Side-chain choices in a minibinder against a GCN5 N-acetyltransferase

The target is a GCN5 N-acetyltransferase from Bacillota, possibly a single domain of the full protein. The binder is a 74-residue minibinder.

Target sequence: MIKLETERLIIRDHVEEDIHSLHKLISDEKVMYYLPEIKTKSLDESMENLYEGIKESKLENRTKYYFGIVLKESNEYVGEIGYTVLFDSPEGKVVNLGYFILPEFWGKGFTSEAAKEVINYAFKQGDVIKVETGCIKDNAASEKVMKSIGMIKEGEFKKHVLLNSRLYDRVEYRLLKEEWI

Starting binder sequence: GYKASNLRIFPDGDDPILIADAEDLDTGVLGRIAVVYENGKIKVFFFDFETSELSKVPPEDVDDVLRQVEELKQ

Backbone model:
């Protein structure tokens, strides 16, 4: 079970007690607006998501690292952050970072604070050599997080994502282990 | 059937989730029983610790599981 700490946050593997908070998060229309493939429509779908995360946390060859973000002071569930292993090579792993938090916690720097710690864990303990993150270009909040943690834009892909019957541009960012101090 | 113990209740208005430690008596497999209340309906699931799969409890076992869960609330 992974547990990381920052100044204000605990970032740790999900537990069964997270079920209602996780459901609130991944069923939320605002949180999931750009992530319809993740959004759940019912509590049992969210429960399946929770148990898959718990299963992954017990695997020796884990490829999905999905953590709950919790405030130290109040023990409130803030959101989810983590990564998926895209490639596992002799040189190390390439991972995709993802994050989303509850609307009441937006604008407080929590996502950036959590992301720095997860990236530090990935590079120093997770055998990771590259972190990738991407989003729909119109998702300015997500791109702002990428910039704030020092990621570098690798590409912009025009009319690359179909969402609600409209085409959107996508941006992709990266961070290499040697760029991380 | 199933044997349930150590009930925990996660309240959320009219839609609580109840989770108990469980054993599948046909296989001896340990897991969790989850009782989900949603829109006036009850769904009962078993999470299998060996396979890490969530499945619906068979209809023939639901009433007994619900009886055990009710007793554990005491």
């Amino acid at each position: 079970m992974i547990k990381l700490e920052t100044e204000r946050l605990i970032i740790r593997d999900h537990v069964e007690e997270d079920i209602h908070s996780l459901h609130k998060l991944i069923s939320d229309e605002k949180v999931m607006y750009y992530l319809p493939e993740i959004k759940t429509k019912s509590l049992d779908e969210s429960m399946e998501n929770l148990y898959e995360g718990i299963k992954e946390s017990k695997l020796e060859n884990r490829t999905k690292y999905y953590f709950g973000i919790v405030l130290k002071e109040s023990n409130e569930y803030v959101g989810e952050i983590g990564y998926t292993v895209l490639f596992d090579s002799p040189e190390g792993k390439v991972v995709n970072l993802g994050y989303f938090i509850l609307p009441e916690f937006w604008g407080k720097g929590f996502t950036s604070e959590a992301a720095k710690e997860v990236i530090n864990y990935a590079f120093k303990q997770g055998d990771v050599i590259k972190v990738e993150t991407g989003c729909i270009k119109d998702n300015a909040a997500s791109e702002k997080v990428m910039k704030s943690i020092g990621m570098i834009k690798e590409g912009e892909f025009k009319k690359h994502v179909l969402l609600n019957s409209r085409l959107y541009d996508r941006v992709e960012y990266r961070l290499l282990k040697e760029e991380w101090i | 059937g199933y044997k349930a113990s150590n009930l925990r209740i996660f309240p959320d208005g009219d839609d609580p989730i109840l989770i108990a430690d469980a054993e599948d008596l046909d296989t001896g497999v340990l897991g969790r029983i989850a009782v989900v209340y949603e829109n006036g309906k009850i769904k009962v699931f078993f999470f299998d610790f060996e396979t890490s799969e969530l499945s619906k409890v068979p209809p023939e076992d639901v009433d007994d599981v619900l009886r055990q869960v009710e007793e554990l609330k005491q």

The site is mostly helical, and the binder meets it with a series of beta strands. The target offers nonpolar surface at I19, L43, M47 and Y51, along with H20, the acidic E16, E17, D44 and E48, and the basic K55 and K58.

All structures, and all judgments of stronger, weaker or unchanged binding, are computed rather than measured. Each design is built on and compared with the best one so far, called the reference, which is initially the starting binder.

1. The first design combines A34I and S52G. Binder A34 rests against target M47, and binder S52 against target K55. The predicted change in binding is an increase, and this design becomes the reference. I34 reaches target Y51 as well as M47, while G52 hardly meets K55. The larger hydrophobic side chain may fill space that alanine leaves open, although the two mutations cannot be credited separately.

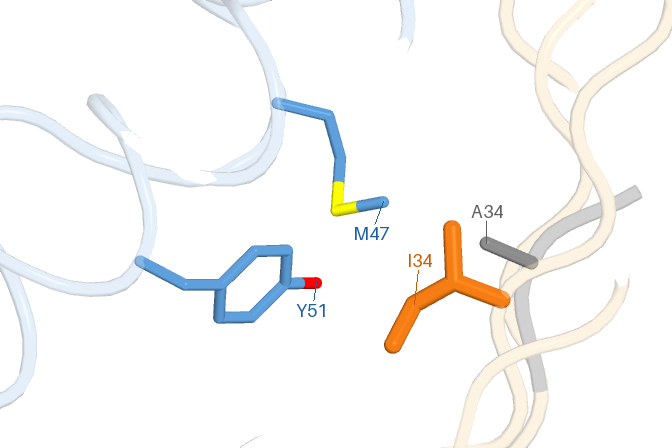
A34I beside target M47 and Y51, with the old side chain in gray, the new one in orange and target residues in blue. Throughout, dashed lines are the polar contacts of just the one model drawn; the description keeps to bonds found in a majority of the models.

2. Next come F10H and P11Q. Binder F10 touches target E17 and makes a backbone hydrogen bond to target H20, which binder P11 only grazes. This variant is predicted to bind less tightly than the reference and is set aside. H10 hydrogen-bonds to the E17 backbone, but binder R8 loses its salt bridges to target E16 and E17, and binder D12 its hydrogen bond to H20. The rearrangement probably costs more than it gains.

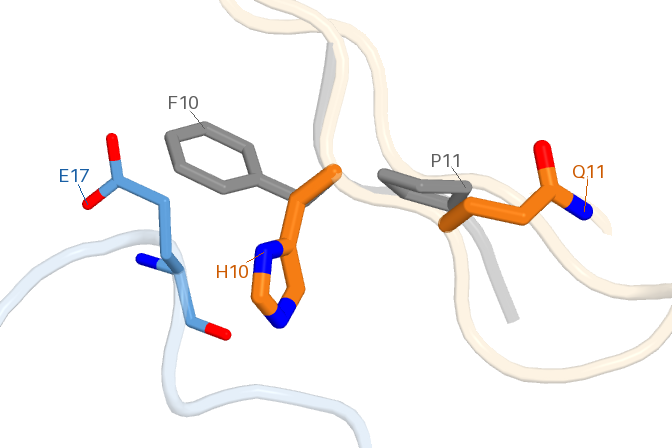
F10H and P11Q near target E17, with the old binder laid onto the new pose.

3. This design pairs I17V with L54K. Binder I17 contacts target I19, H20 and L43, while binder L54 lies against target E48. The computed effect on binding is a large reduction, so the reference stands. No reliable model of the complex emerges. A lysine near a glutamate might look attractive, but there are no trustworthy contacts to interpret, and this design alone cannot show which mutation does the harm.

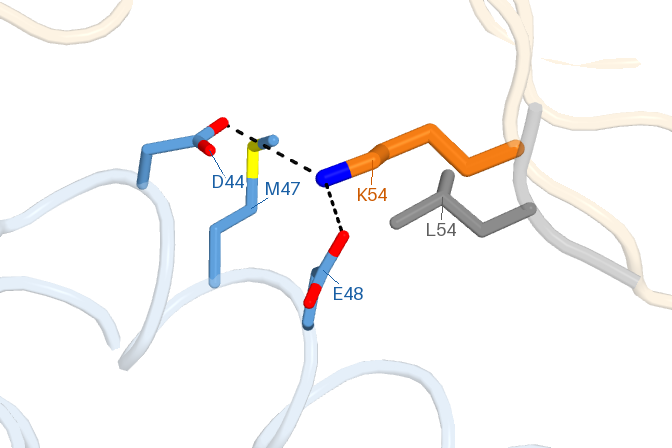
L54K with target D44, M47 and E48.

4. D12L replaces a binder aspartate that both touches and hydrogen-bonds to target H20. The takeaway is that predicted binding deteriorates, and D12 stays. Leucine still lies against H20, and the backbone of binder P11 picks up a hydrogen bond to that histidine. The leucine side chain cannot make such a bond itself, and the new arrangement apparently does not repay the loss.

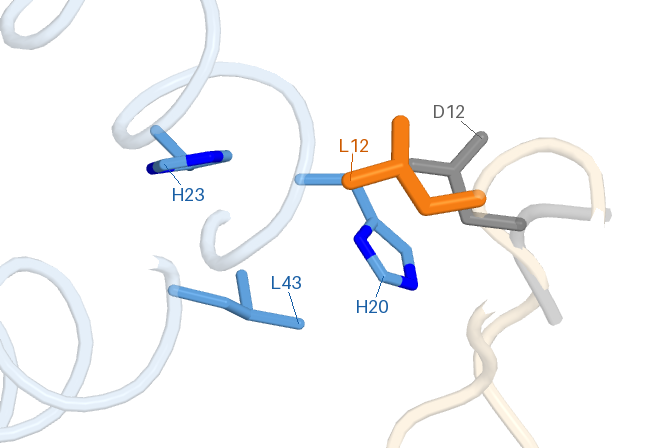
D12L with target H20, H23 and L43.

5. I17V is now made alone, shortening the binder side chain that meets target I19, H20 and L43. Predicted binding shows a large increase, and valine is carried forward. V17 keeps target I19 and L43 but lets go of H20, so the extra methyl group of isoleucine may have crowded that spot. Design 3 differs from this one only by L54K, which points to the lysine as the source of its poor result.

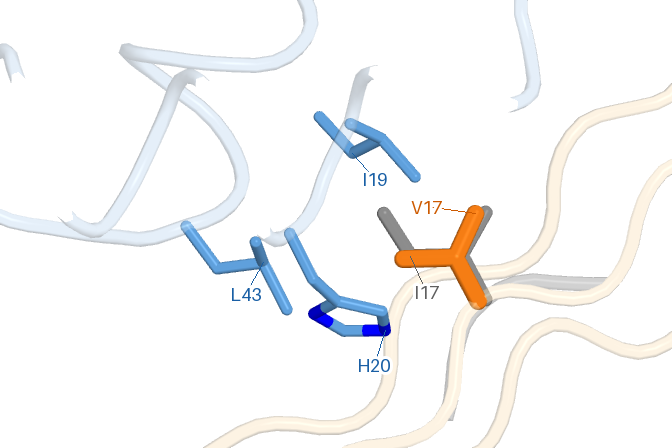
I17V with target I19, H20 and L43.

6. R8H and F45V are made together. Binder R8 forms salt bridges with target E16 and E17, and binder F45 covers target D44 and M47. The modelled complex is less tightly bound than the reference, and neither mutation is kept. H8 has no stable target contact, and V45 retains only M47. Either the lost charge pairing or the lost ring could be responsible, and a new salt bridge from binder K43 to target E48 does not appear to compensate.

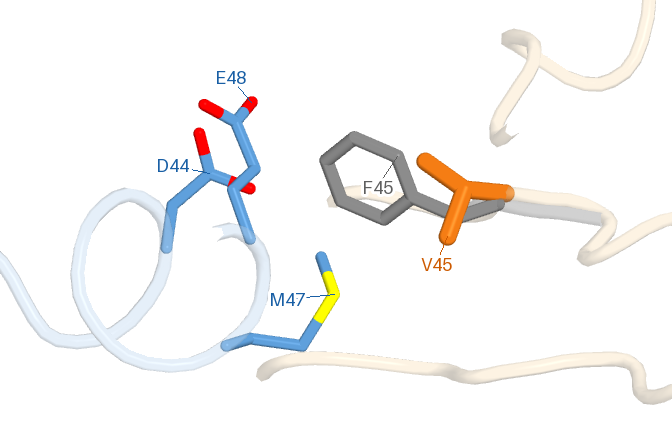
F45V with target D44, M47 and E48.

7. K43M changes a binder lysine that lies along target D44 and forms a salt bridge with it. Judged against the reference, the expected effect is a reduction in binding, so lysine remains. Methionine still touches D44 but has no charge, and binder V36 loses its contact with the same aspartate. Since the two side chains are similar in shape, the positive charge is probably what matters.

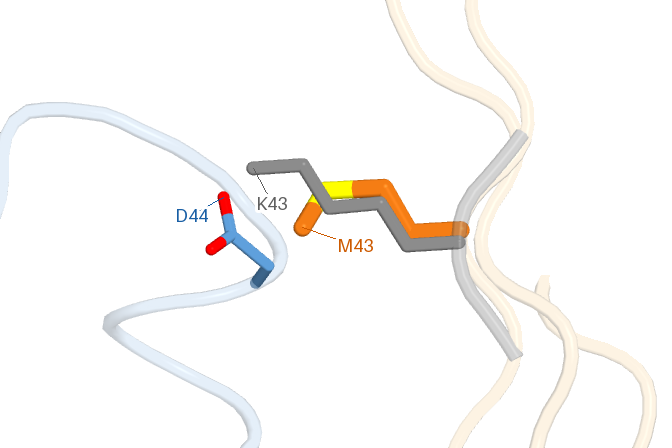
K43M beside target D44.

8. Here F10H is combined with D12I. Binder F10 sits against target E17 and I19 with a backbone hydrogen bond to target H20, which binder D12 also touches. In short, predicted binding deteriorates sharply, and the pair is dropped. The binder cannot be placed with confidence, so contacts offer no explanation. Both designs containing F10H have fared poorly, which casts suspicion on it, though neither isolates it.

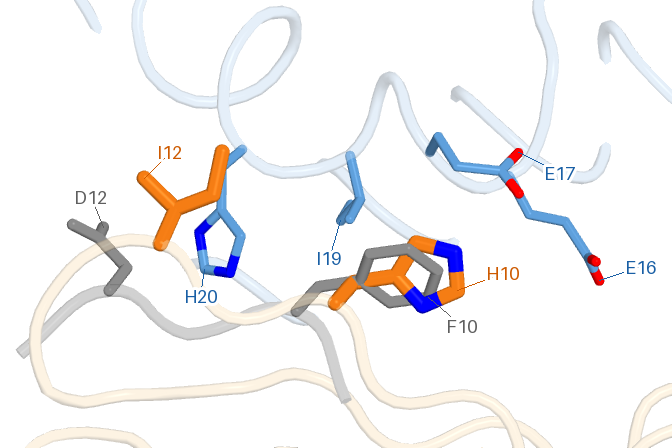
F10H and D12I with target E16, E17, I19 and H20.

9. F45L puts leucine in place of the binder ring that covers target D44 and M47. The computed change in binding is a large decrease, and F45 is retained. Leucine only brushes D44 and leaves M47. Losses extend across the interface, including the salt bridge from binder R8 to target E17 and the contact of binder F10 with target I19. The flat ring may help seat the whole sheet. Size alone is an unlikely explanation, since design 6, with the smaller valine, suffers less.

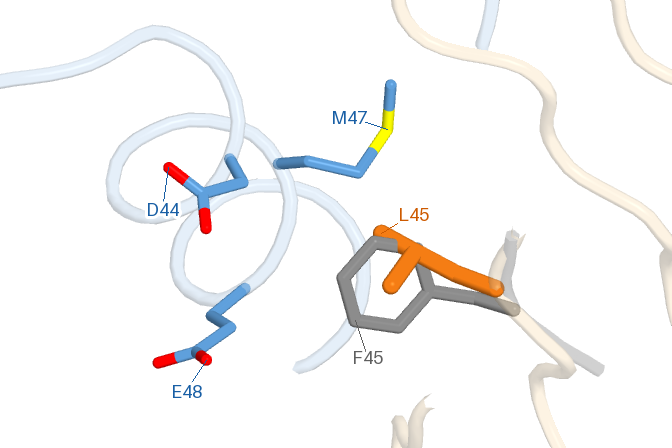
F45L with target D44, M47 and E48.

10. V36P alters a residue in the binder's fourth strand that contacts target L43, D44 and M47. The variant is predicted to bind far less tightly than the reference and is discarded. Proline keeps L43 and M47, but binder R8, F10 and V17 lose their contacts with target E17, I19 and L43, respectively. Proline lacks a backbone amide hydrogen and fits poorly within strands, so it plausibly distorts the sheet.

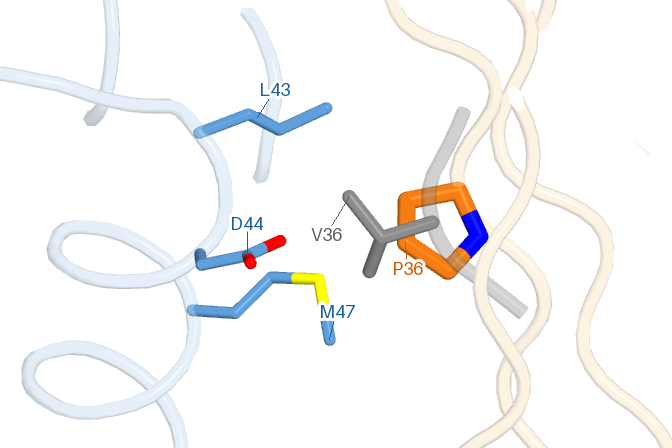
V36P with target L43, D44 and M47.

11. The mutations are D12G and G52L. Binder D12 rests on target H20, and binder G52 scarcely reaches target K55. The predicted effect on binding is an improvement, and both enter the reference. L52 lies against target K55 and K58, whose long hydrocarbon stems can suit a leucine. G12 largely withdraws from H20, while the backbone of binder P11 hydrogen-bonds to it and binder L54 gains target Y51. Either mutation, or both, may supply the benefit.

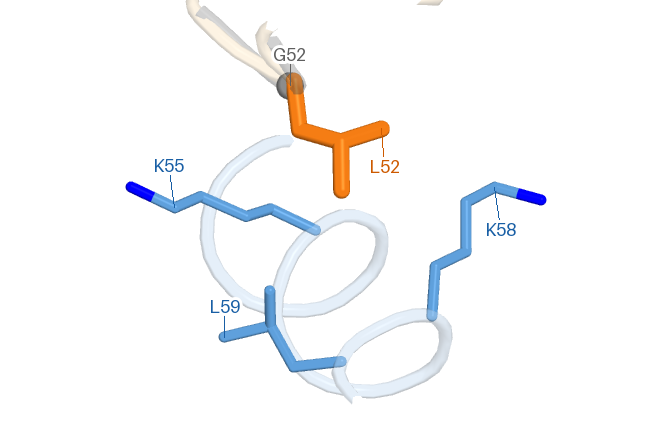
G52L with target K55, K58 and L59.

12. G12I adds a branched side chain where the binder's glycine makes only slight contact with target H20. The upshot is that modelled binding deteriorates, leaving the reference unchanged. Binder I12 and V17 both now touch H20, but the backbone hydrogen bond from binder P11 disappears. In this setting, the added packing seems to be worth less than the arrangement it displaces.

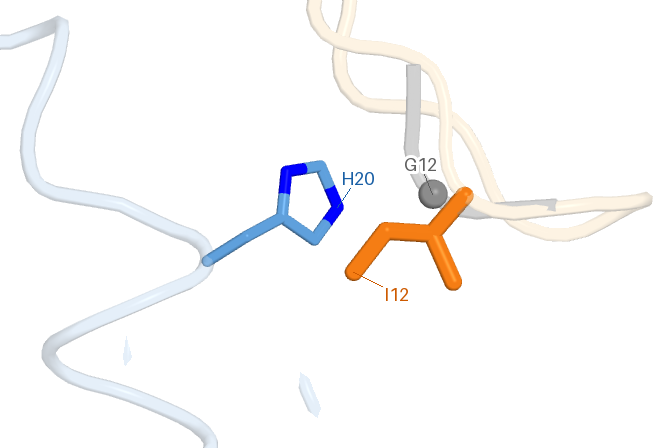
G12I beside target H20.

13. G12I is now paired with P16A. In the reference, binder G12 and P16 each just graze target H20. The predicted change is an increase in binding, and both mutations are carried forward. I12 contacts target L43 as well as H20, and A16 only brushes L43. Binder F10 and P11 lose their backbone hydrogen bonds to H20. Comparison with design 12 shows that P16A makes the difference when I12 is present, perhaps because removing the rigid proline lets isoleucine settle against L43.

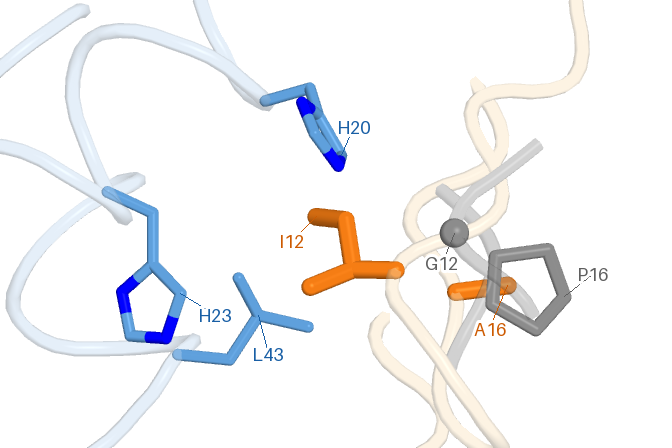
G12I and P16A with target H20, H23 and L43.

14. This design carries V17T and F45L. Binder V17 touches target I19 and L43, and binder F45 touches target D44 and M47. The complex is expected to be much less tightly bound than the reference, and neither mutation is adopted. T17 trades its former partners for M47, and L45 again hardly reaches D44. A hydroxyl group may be ill suited to this nonpolar patch, but F45L is very damaging by itself in design 9 and could explain the whole loss.

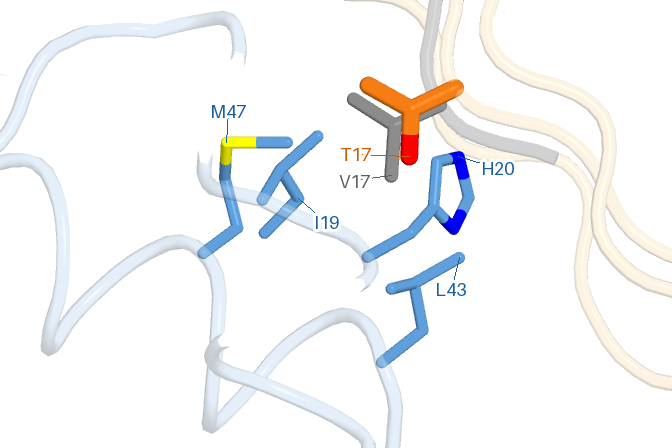
V17T with target I19, H20, L43 and M47.

15. R32K and E53D both preserve charge. Binder R32 lies against target E16 and forms a salt bridge with it, while binder E53 pairs with target K55. Their computed effect is a large reduction in binding, so the reference holds. K32 keeps the salt bridge but loses the packing, and D53 has no stable target contact. Reach and shape appear to matter in addition to charge, though the share of each mutation is unknown.

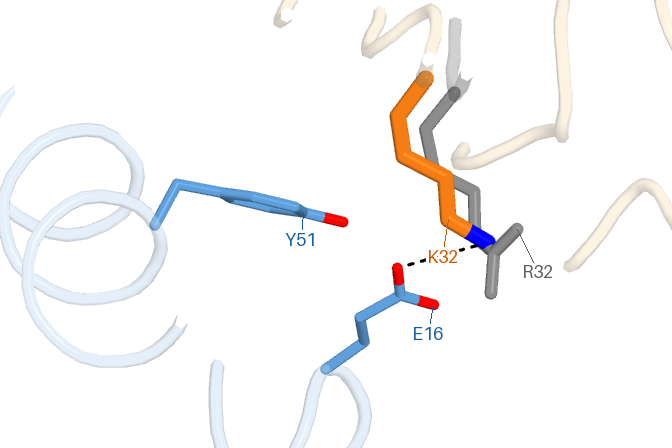
R32K with target E16 and Y51.

16. Y37M changes a binder residue that has only marginal contact with target L43. The takeaway is that predicted binding holds about steady, and the reference keeps Y37. Methionine is just as marginal. Side chains alternate between the faces of a strand, so with binder V36 and E38 facing the target, position 37 probably points away.

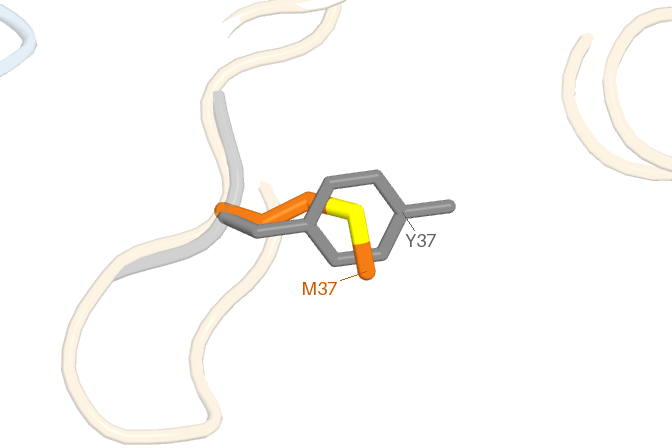
Y37M, with no target residue close enough to be drawn.

17. I34V comes with E38R. Binder I34 contacts target M47 and Y51. Binder E38 touches target S42 and L43, hydrogen-bonds to the L43 backbone and sits near the like-charged target D44. The modelled change in binding is a decrease, and both mutations are left behind. V34 keeps both partners, whereas R38 retains only S42 and forms no salt bridge with D44. Losing the hydrogen bond may outweigh relief of the repulsion, although the smaller valine could also contribute.

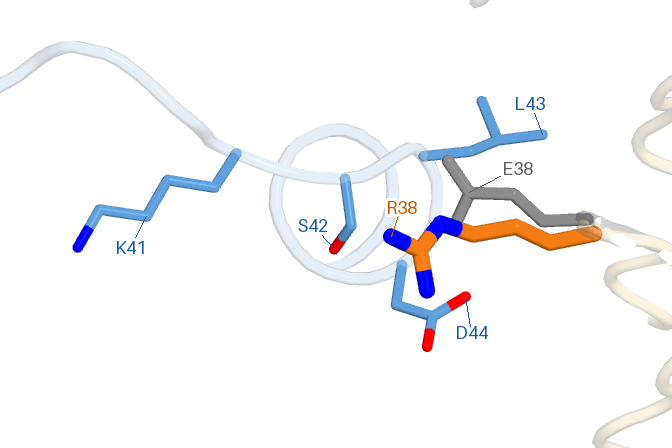
E38R with target K41, S42, L43 and D44.

18. F10N and I12F remove one aromatic ring and add another. Binder F10 meets target E17 and I19, and binder I12 meets target H20 and L43. This variant is predicted to bind less tightly than the reference and is not kept. F12 spreads over target I19, H20, H23 and L43, but N10 loses target E17, and binder V36 loses target M47. Wider contact at one position may come at the expense of fit elsewhere.

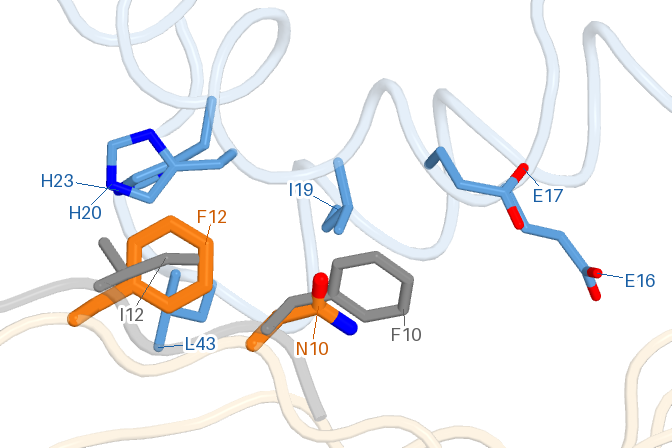
F10N and I12F with target E16, E17, I19, H20, H23 and L43.

The best overall is design 13, which differs from the start by D12I, P16A, I17V, A34I and S52L. It is predicted to bind far better than the starting binder, and its interface is modelled with confidence.

Final binder sequence: GYKASNLRIFPIGDDAVLIADAEDLDTGVLGRIIVVYENGKIKVFFFDFETLELSKVPPEDVDDVLRQVEELKQ

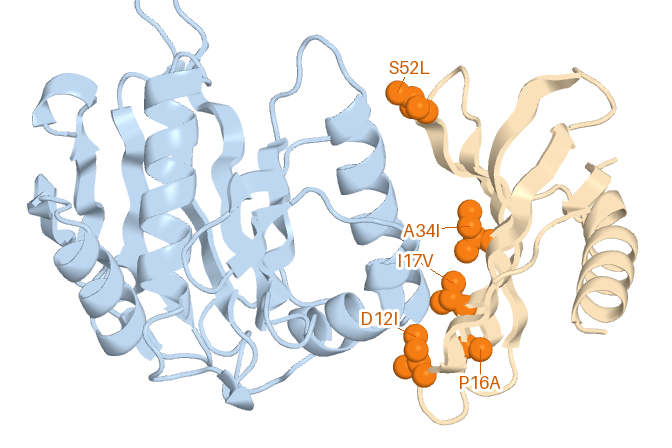
The whole final complex, with the target in pale blue, the binder in pale orange and the side chains that differ from the start as orange spheres.

For this target, the predictions favor a closely fitted hydrophobic center. Binder V17 suits target I19 and L43 better than isoleucine does, binder V36 spans target L43, D44 and M47, and the aromatic binder F45 covers D44 and M47. Binder I12 is favored over target H20 and L43 when alanine accompanies it at position 16. With support only from paired mutations, the predictions also favor binder F10 against target E17 and I19, I34 against target M47 and Y51, and L52 along target K55 and K58.

Around that center, they favor long, complementary charged side chains: binder R8 and R32 at the target's E16 and E17 patch, binder K43 at target D44, and binder E53 at target K55. Binder E38 adds a hydrogen bond to the backbone of target L43. Of these, only K43 is tested alone.

The binder changes that the predictions argue against are proline at 36, leucine in place of the ring at 45, lysine in place of leucine at 54, and loss of the charge at 43. More tentatively, they disfavor polar residues at 10 and shorter side chains in the outer salt bridges.